# Side-chain swaps in a nanobody against UPF0251 protein Alvin_1742

The starting design was a nanobody seated against helices, strands and loops of UPF0251 protein Alvin_1742, from Allochromatium. Nothing was assayed, so every structure and effect on binding here is a model's prediction.

Target: MPRHRRTRRIGFDPGELCFKPCGRRGRQLETLTLRPDELEALRLMDLEGLYQEEAAERLGVSRTTLSRTLARARQTVAAALIGGRRLVLEPPSPPSVVEQNQE

Starting nanobody, numbered sequentially: QVQLVESGGGLVQPGGSLRLSCAASGFNFNIYSMGWFRQDPGKEREFVAALFIIFGSTAYADSVKGRFTISRDNAKNTLYLQMNNPKPEDTAVYYCARLKSYLRWWLPEEYDYWGQGTQVTVSS

Folding the sequences together gives this model.
Amino acid sequence: MPRHRRTRRIGFDPGELCFKPCGRRGRQLETLTLRPDELEALRLMDLEGLYQEEAAERLGVSRTTLSRTLARARQTVAAALIGGRRLVLEPPSPPSVVEQNQE
Amino acid sequence: QVQLVESGGGLVQPGGSLRLSCAASGFNFNIYSMGWFRQDPGKEREFVAALFIIFGSTAYADSVKGRFTISRDNAKNTLYLQMNNPKPEDTAVYYCARLKSYLRWWLPEEYDYWGQGTQVTVSS
Repeated sequence: MPRHRRTRRIGFDPGELCFKPCGRRGRQLETLTLRPDELEALRLMDLEGLYQEEAAERLGVSRTTLSRTLARARQTVAAALIGGRRLVLEPPSPPSVVEQNQE
Repeated sequence: QVQLVESGGGLVQPGGSLRLSCAASGFNFNIYSMGWFRQDPGKEREFVAALFIIFGSTAYADSVKGRFTISRDNAKNTLYLQMNNPKPEDTAVYYCARLKSYLRWWLPEEYDYWGQGTQVTVSS
């Protein structure tokens, strides 16, 4: 464990964030994952309805990157719904102890 | 226009409790994650807790975990911070804030609107 400086710790343990098809208990479901940026792209564009430029700014990416991210996100959701697959929402992780030492 | 107004601060005894409220207006509260930060004079704002729209999941600074509880009431457009068993080191101005992006929720620069703050003082 590092001892060279004082650090603040921020814990994040969200538990399992996933969707599963109803009525498919006891089956091994194939898993699809939404990355944090993909989920946020869906929220900004499809839930909040922002213009592409503002959504890209909030995500810290180019409009072209947002467009690709959103297309993949939409495809992943559709594949999970149509294929009856488990959809895992990957949480963003804070940087560990090192992030707290911004020097 | 987005407004966040904190209330409920004040003086509290160690081992007591206090509930902070943050009244939100001017945006669709139901689709935004929210956070609480605190600040001592001359110091940086410190993350306290966040409440995410994703399944109502939460995050807490380790220094408050188990003592503070973040919650929301969507019907009242109000965010809460229940402060149980406060300690003198919890003395600070407390701010609520709206998260603009889920990606780096622990960083204060990822919050686009802030309340004016409410003072909490825990007697020593």

CDR1 faced the target's charged Arg43, Glu48 and Arg58. CDR2 covered hydrophobic target residues, including Phe12, Leu17, Phe19 and Leu39, while CDR3 stretched from the helix at Pro36 to the proline-rich loop around Pro94. The framework touched the target near its N-terminus. Each round altered the working design, the best sequence up to that point.

## The CDR1 edge and the CDR3 aromatics

With Ile31→Arg and Tyr32→Asp, the binder's predicted affinity was about preserved, and neither swap was kept. Arg31 retained the backbone hydrogen bond to target Arg43 and replaced nonpolar contacts with a salt bridge to target Glu48. Asp32 paired with target Arg58, where tyrosine had hydrogen-bonded to both Glu48 and Arg58. Charge pairs pay a price for shedding water, which may explain the even trade.

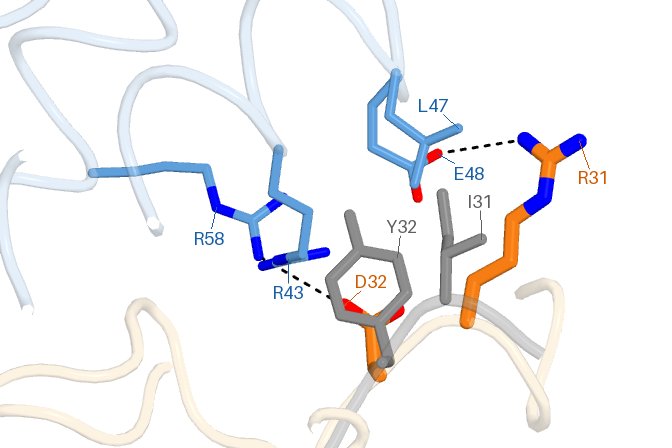
Ile31→Arg and Tyr32→Asp near target Arg43, Glu48 and Arg58, with old side chains gray, new ones orange and target residues blue. Here and below, any dashes link polar atoms that lie close in one sampled model; the text follows the consensus of the predictions, so the two can differ.

If tested, Ile31→Glu with Tyr102→Met and Trp106→Met would be expected to trail the working design. The variant could not be placed reliably. It put an acid near target Glu48 and removed the rings lying against target Pro92 and Ser93 to Pro95, and any of these changes could have hurt.

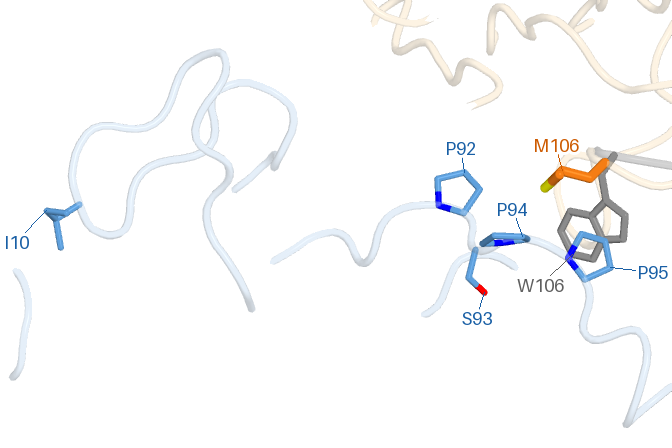
Trp106→Met beside target Pro92, Ser93, Pro94 and Pro95.

After Ile31→Leu, predicted affinity stayed put, so isoleucine remained. Leucine lost touch with target Leu47 but still met Glu48 and kept the bond to Arg43. That bond came from the binder's backbone, which probably helped position 31 tolerate different side chains.

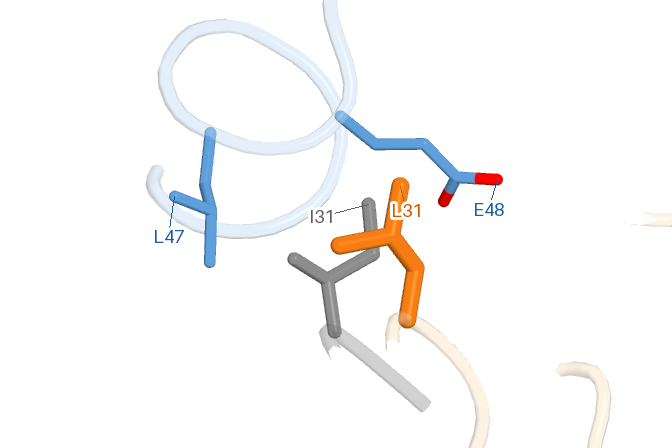
Ile31→Leu next to target Leu47 and Glu48.

Introduced together, Tyr102→Phe and Trp106→Asp impaired predicted binding, leaving no trustworthy pose. Phenylalanine removed only a hydroxyl, whereas aspartate replaced a broad ring against the target's proline loop with a small charge. The second looked more disruptive, but the round did not separate them.

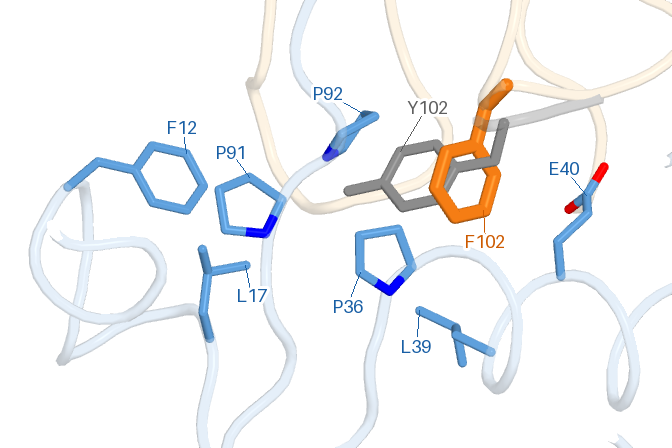
Tyr102→Phe among target Pro36, Leu39, Glu40 and Pro92.

Where Tyr102→Trp was made, modelled affinity climbed, and this became the working design. Tyrosine had rested against target Glu40 and Pro92, with a backbone hydrogen bond to Glu40. Tryptophan also reached target Leu39 and Pro91 and hydrogen-bonded to the backbone of Pro36. The indole seemed to fill the space between helix and loop better while offering a well-placed NH donor.

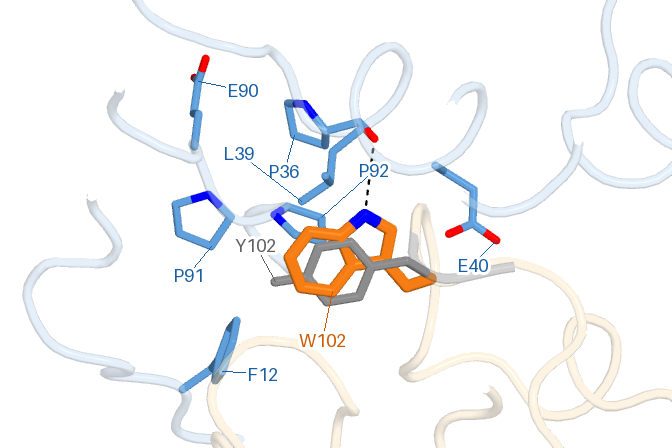
Tyr102→Trp with target Pro36, Leu39, Glu40, Pro91 and Pro92.

## Around the target's Glu40 and Arg58

Tyr32→His with Ser101→Phe was predicted to finish far behind the working design, and its placement was uncertain. Histidine replaced the tyrosine that bonded to target Glu48 and Arg58. Ser101 had only grazed target Glu40, Arg58 and Leu59, so a phenyl ring may have been too bulky there, though neither swap was tried alone.

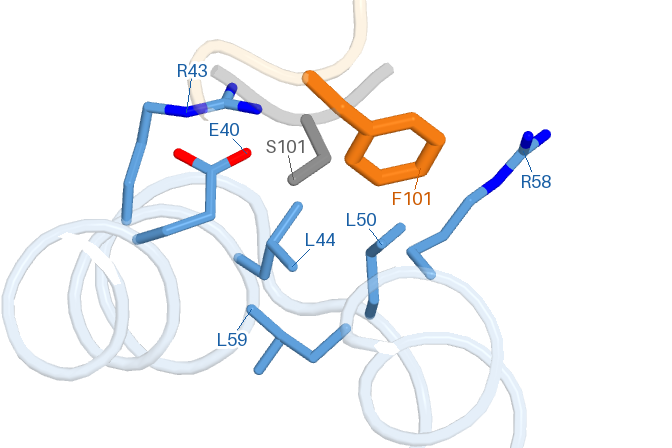
Ser101→Phe near target Glu40, Arg58 and Leu59.

With Ser33→Asp and Ser101→Asn, computed affinity increased, and both were carried forward. Ser33 had lacked a steady partner, but Asp33 formed a salt bridge with target Arg43, despite lying near the like-charged Glu40. Asn101 settled against target Glu40 and Leu59 and hydrogen-bonded to the backbone of Arg58. The binder's Lys100 lost its backbone bond to Arg43, yet putting two nearly idle positions to use apparently outweighed that.

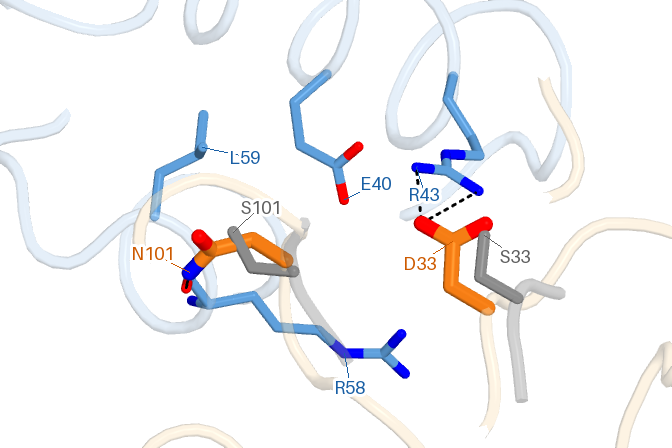
Ser33→Asp and Ser101→Asn facing target Glu40, Arg43, Arg58 and Leu59.

## CDR2's hydrophobic patch and the neighboring CDR3

On its own, Phe55→Glu severely impaired predicted binding, and the model no longer settled on a pose. The ring had lain against Leu17 and Phe19 on the target's strands. A carboxylate would lose that hydrophobic contact and gain nothing from such neighbors to offset leaving water.

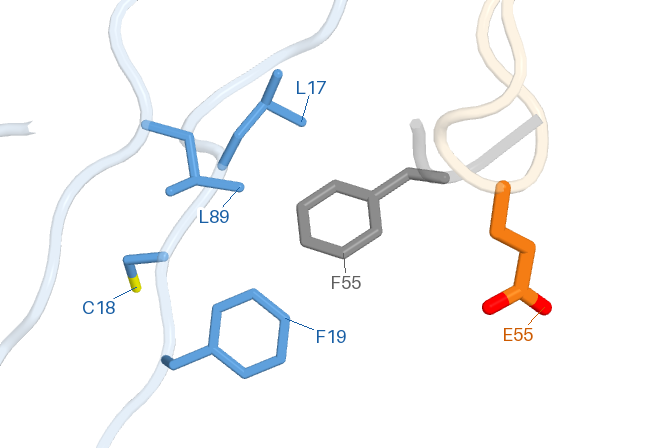
Phe55→Glu, laid onto the earlier pose, beside target Leu17, Phe19 and Leu89.

Where Ser57→Ala, Leu103→Ile and Arg104→Ser were combined, predicted affinity rose, and all three joined the working design. Ala57 sat against target Phe12, which serine had only brushed. Ile103 kept leucine's contacts with target Pro36 and Asp37, and position 104 had no steady partner before or after. The pose shifted, bringing the binder's Ile53 and Ile54 against target Arg43 and Phe55 against target Leu89, while its Tyr32 left Glu48. The gain may reflect this reseating and cannot be assigned to one swap.

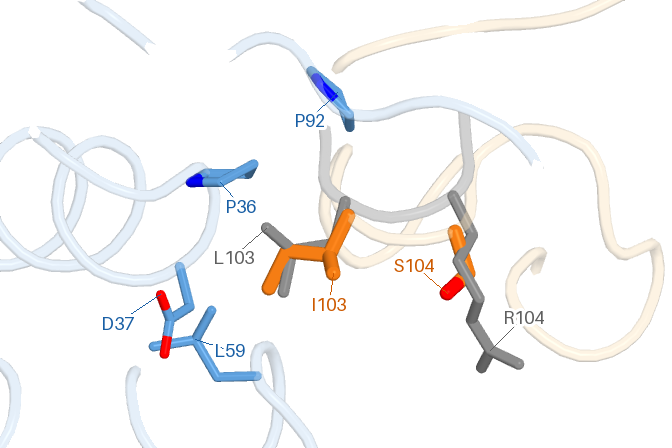
Leu103→Ile and Arg104→Ser near target Pro36, Asp37 and Leu59.

A test of Gly56→Asp with Asn101→His would be expected to leave it far behind the working design. Position 56 had no steady contact either way. His101 met target Glu57 instead of making asparagine's contacts with Glu40, Arg58 and Leu59. The binder moved, and CDR2 lost its hold on target Phe12 and Phe19. Either a ring at 101 or the loss of glycine's flexibility could have displaced it.

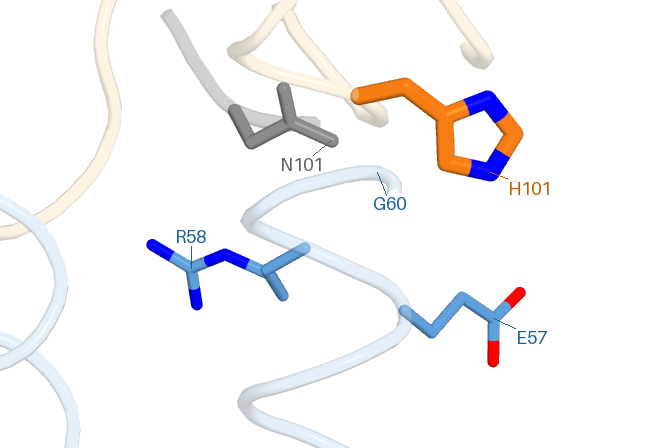
Asn101→His, with the old binder laid onto the new pose, near target Glu57, Arg58 and Gly60.

Following Ile53→Lys, Phe55→Ile and Trp102→Tyr, computed affinity decreased sharply, with no dependable pose. Lysine put a positive charge where isoleucine had touched target Arg43, and Ile55 offered less surface to the target's strands. Tyrosine at 102 undid an earlier gain. Each was a plausible liability.

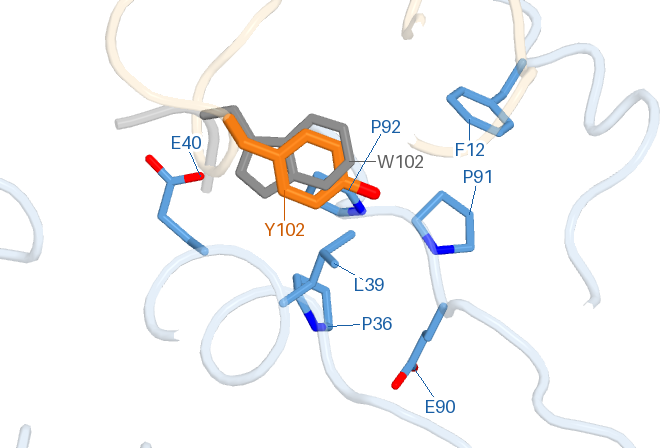
Trp102→Tyr among target Phe12, Pro36, Leu39, Glu40 and Pro92.

## The helical face and Trp102

Introduced as a pair, Asp33→Glu and Leu99→Tyr greatly weakened predicted binding, and the complex could not be modelled with confidence. Glutamate kept the charge that paired with target Arg43, but its extra length may have misplaced it near target Glu40. Tyrosine added bulk where Leu99 had scarcely reached target Arg58. Which mattered more remained unresolved.

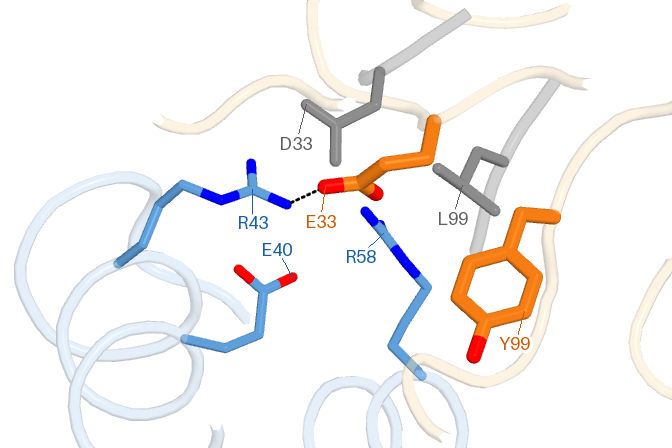
Asp33→Glu and Leu99→Tyr near target Glu40, Arg43 and Arg58.

Where Trp102→Gln was made, modelled affinity fell steeply. Glutamine hydrogen-bonded to target Glu40 and touched Pro92, but gave up the indole's contacts with Phe12, Pro36 and Leu39. The pose shifted, and the binder's Lys100 and Asn101 lost their bonds to target Arg58. A polar group apparently could not replace the broad ring.

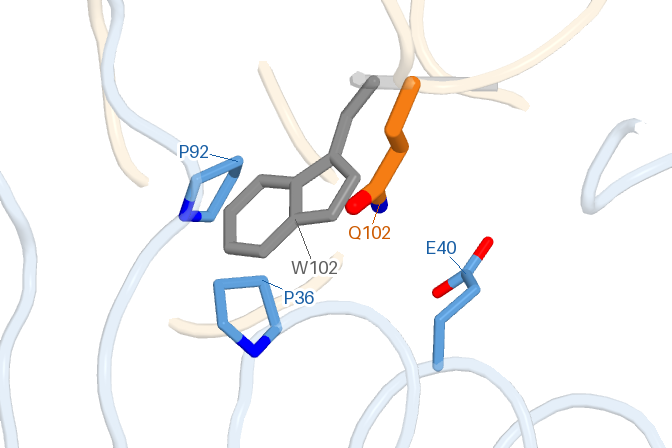
Trp102→Gln, with the old binder laid onto the new pose, beside target Pro36, Glu40 and Pro92.

If tested, Ile53→Val would be expected to come out about level with the working design, which kept its isoleucine. Both branched side chains leaned against target Arg43, suggesting that the extra carbon contributed little.

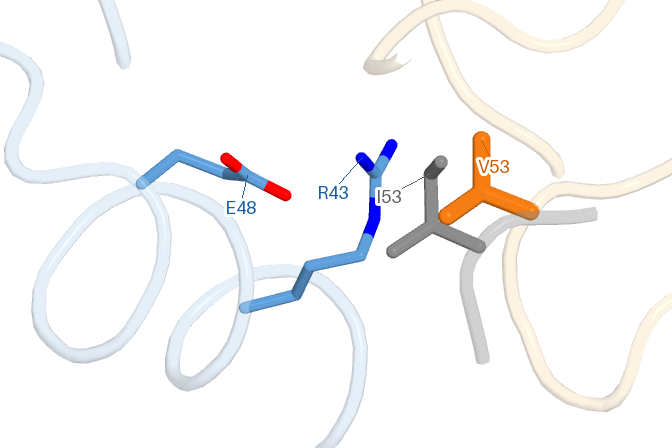
Ile53→Val near target Arg43 and Glu48.

With Trp102→Phe, predicted affinity dropped a long way. Phenylalanine retained contact with target Pro36, Glu40 and Pro92, along with the backbone bond to Glu40. However, it reached neither Phe12 nor Leu39 and had no donor for the backbone of Pro36. Taken with tyrosine and glutamine, this suggested that the site rewarded the indole's size and NH together.

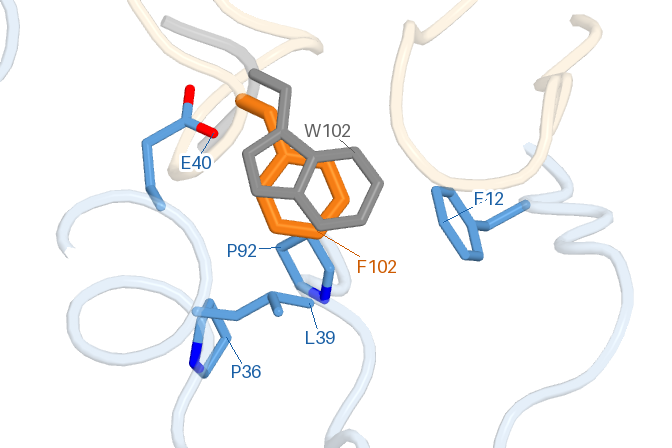
Trp102→Phe among target Phe12, Pro36, Leu39, Glu40 and Pro92.

## The residues flanking Trp102's site

When introduced together, Tyr32→Gly, Ile54→Lys and Thr58→Ile badly impaired computed binding and left the pose undetermined. Glycine removed the ring lying against target Arg58, and lysine brought a positive charge toward target Leu39 and Arg43. The binder's Thr58 had only skimmed target Ile10 to Phe12. Repulsion from Arg43 was one possible cause among several.

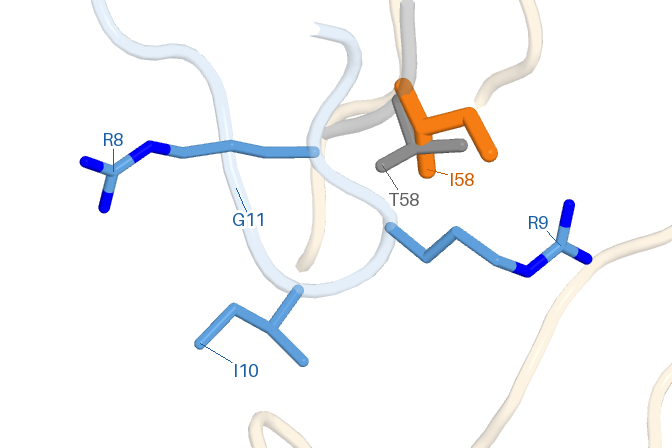
Thr58→Ile, laid onto the earlier pose, near target Arg9, Ile10 and Gly11.

Where Asp33→Asn, Asn101→Thr and Trp106→Phe were made, predicted affinity slid markedly. Neutral Asn33 lost the salt bridge to target Arg43. Thr101 hydrogen-bonded to target Glu40 and still touched Leu59, but lost the bond to Arg58's backbone. Phe106 covered only target Pro95, where tryptophan had spanned Ser93 to Pro95. The binder's Trp102 and Trp105 also lost hydrogen bonds, so several conservative changes probably added up.

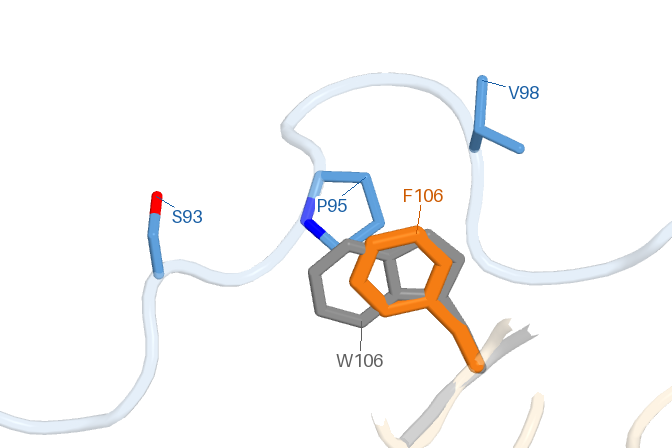
Trp106→Phe, with the old binder laid onto the new pose, beside target Ser93, Pro95 and Val98.

Ile54→Ser with Ile103→Met was predicted to land behind the working design. Ser54 exchanged nonpolar contact with target Leu39 and Arg43 for a hydrogen bond to Glu40. Met103 left target Pro36 and Asp37 for Gly60 and Pro95, making a backbone bond with Leu59. As the pose shifted, the binder's Phe52 lost target Phe12 and Asn101 lost its bond to target Arg58. The new contacts seemingly did not repay those losses.

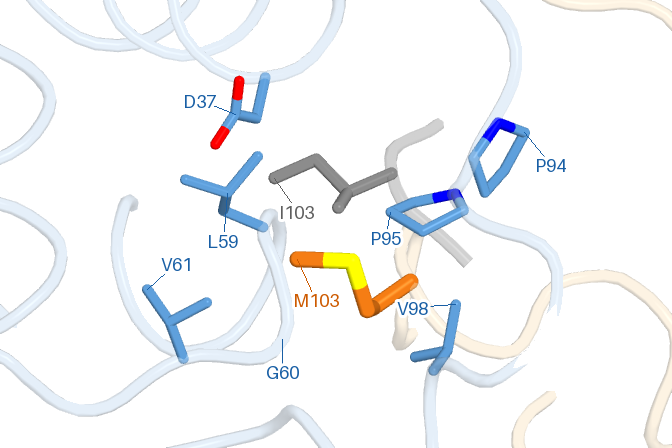
Ile103→Met near target Asp37, Leu59, Gly60 and Pro95.

## The whole interface

The best design carried Ser33→Asp, Ser57→Ala, Ser101→Asn, Tyr102→Trp, Leu103→Ile and Arg104→Ser. It was predicted to bind far better than the start, with a confidently modelled interface.

Final nanobody: QVQLVESGGGLVQPGGSLRLSCAASGFNFNIYDMGWFRQDPGKEREFVAALFIIFGATAYADSVKGRFTISRDNAKNTLYLQMNNPKPEDTAVYYCARLKNWISWWLPEEYDYWGQGTQVTVSS

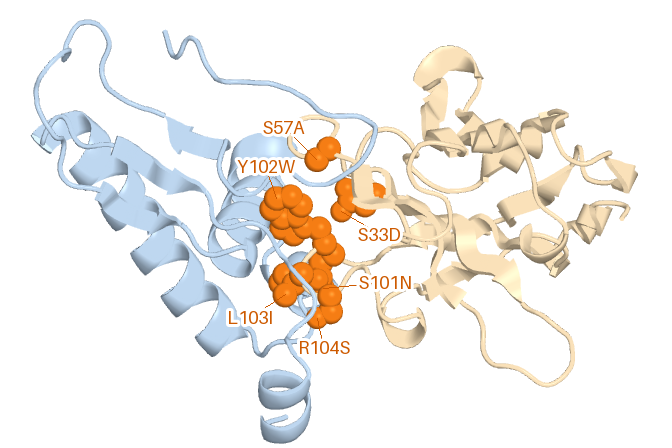
The whole final complex, with the target pale blue, the binder pale orange and side chains that differ from the start as orange spheres.

The predictions most clearly favored two binder aromatics, both supported by single swaps. Trp102 filled the space among target Phe12, Pro36, Leu39, Glu40 and Pro92 and bonded to the backbone of Pro36. Phe55 covered target Leu17, Phe19 and Leu89.

On evidence from combined swaps, they also favored short polar binder residues at the charged helical face: Asp33 for target Arg43, and Asn101 for the backbone of target Arg58. Nonpolar side chains suited binder positions 54, 57 and 103, and Trp106 suited the target's proline loop. Positions 31 and 53 tolerated similar aliphatic residues.

The predictions argued against anything smaller than tryptophan at 102 and against an acid at 55. Less certainly, they disfavored rings at 101, lysines near target Arg43 and smaller side chains at 106. New salt bridges or hydrogen bonds tended not to help when they came at the cost of existing nonpolar contact.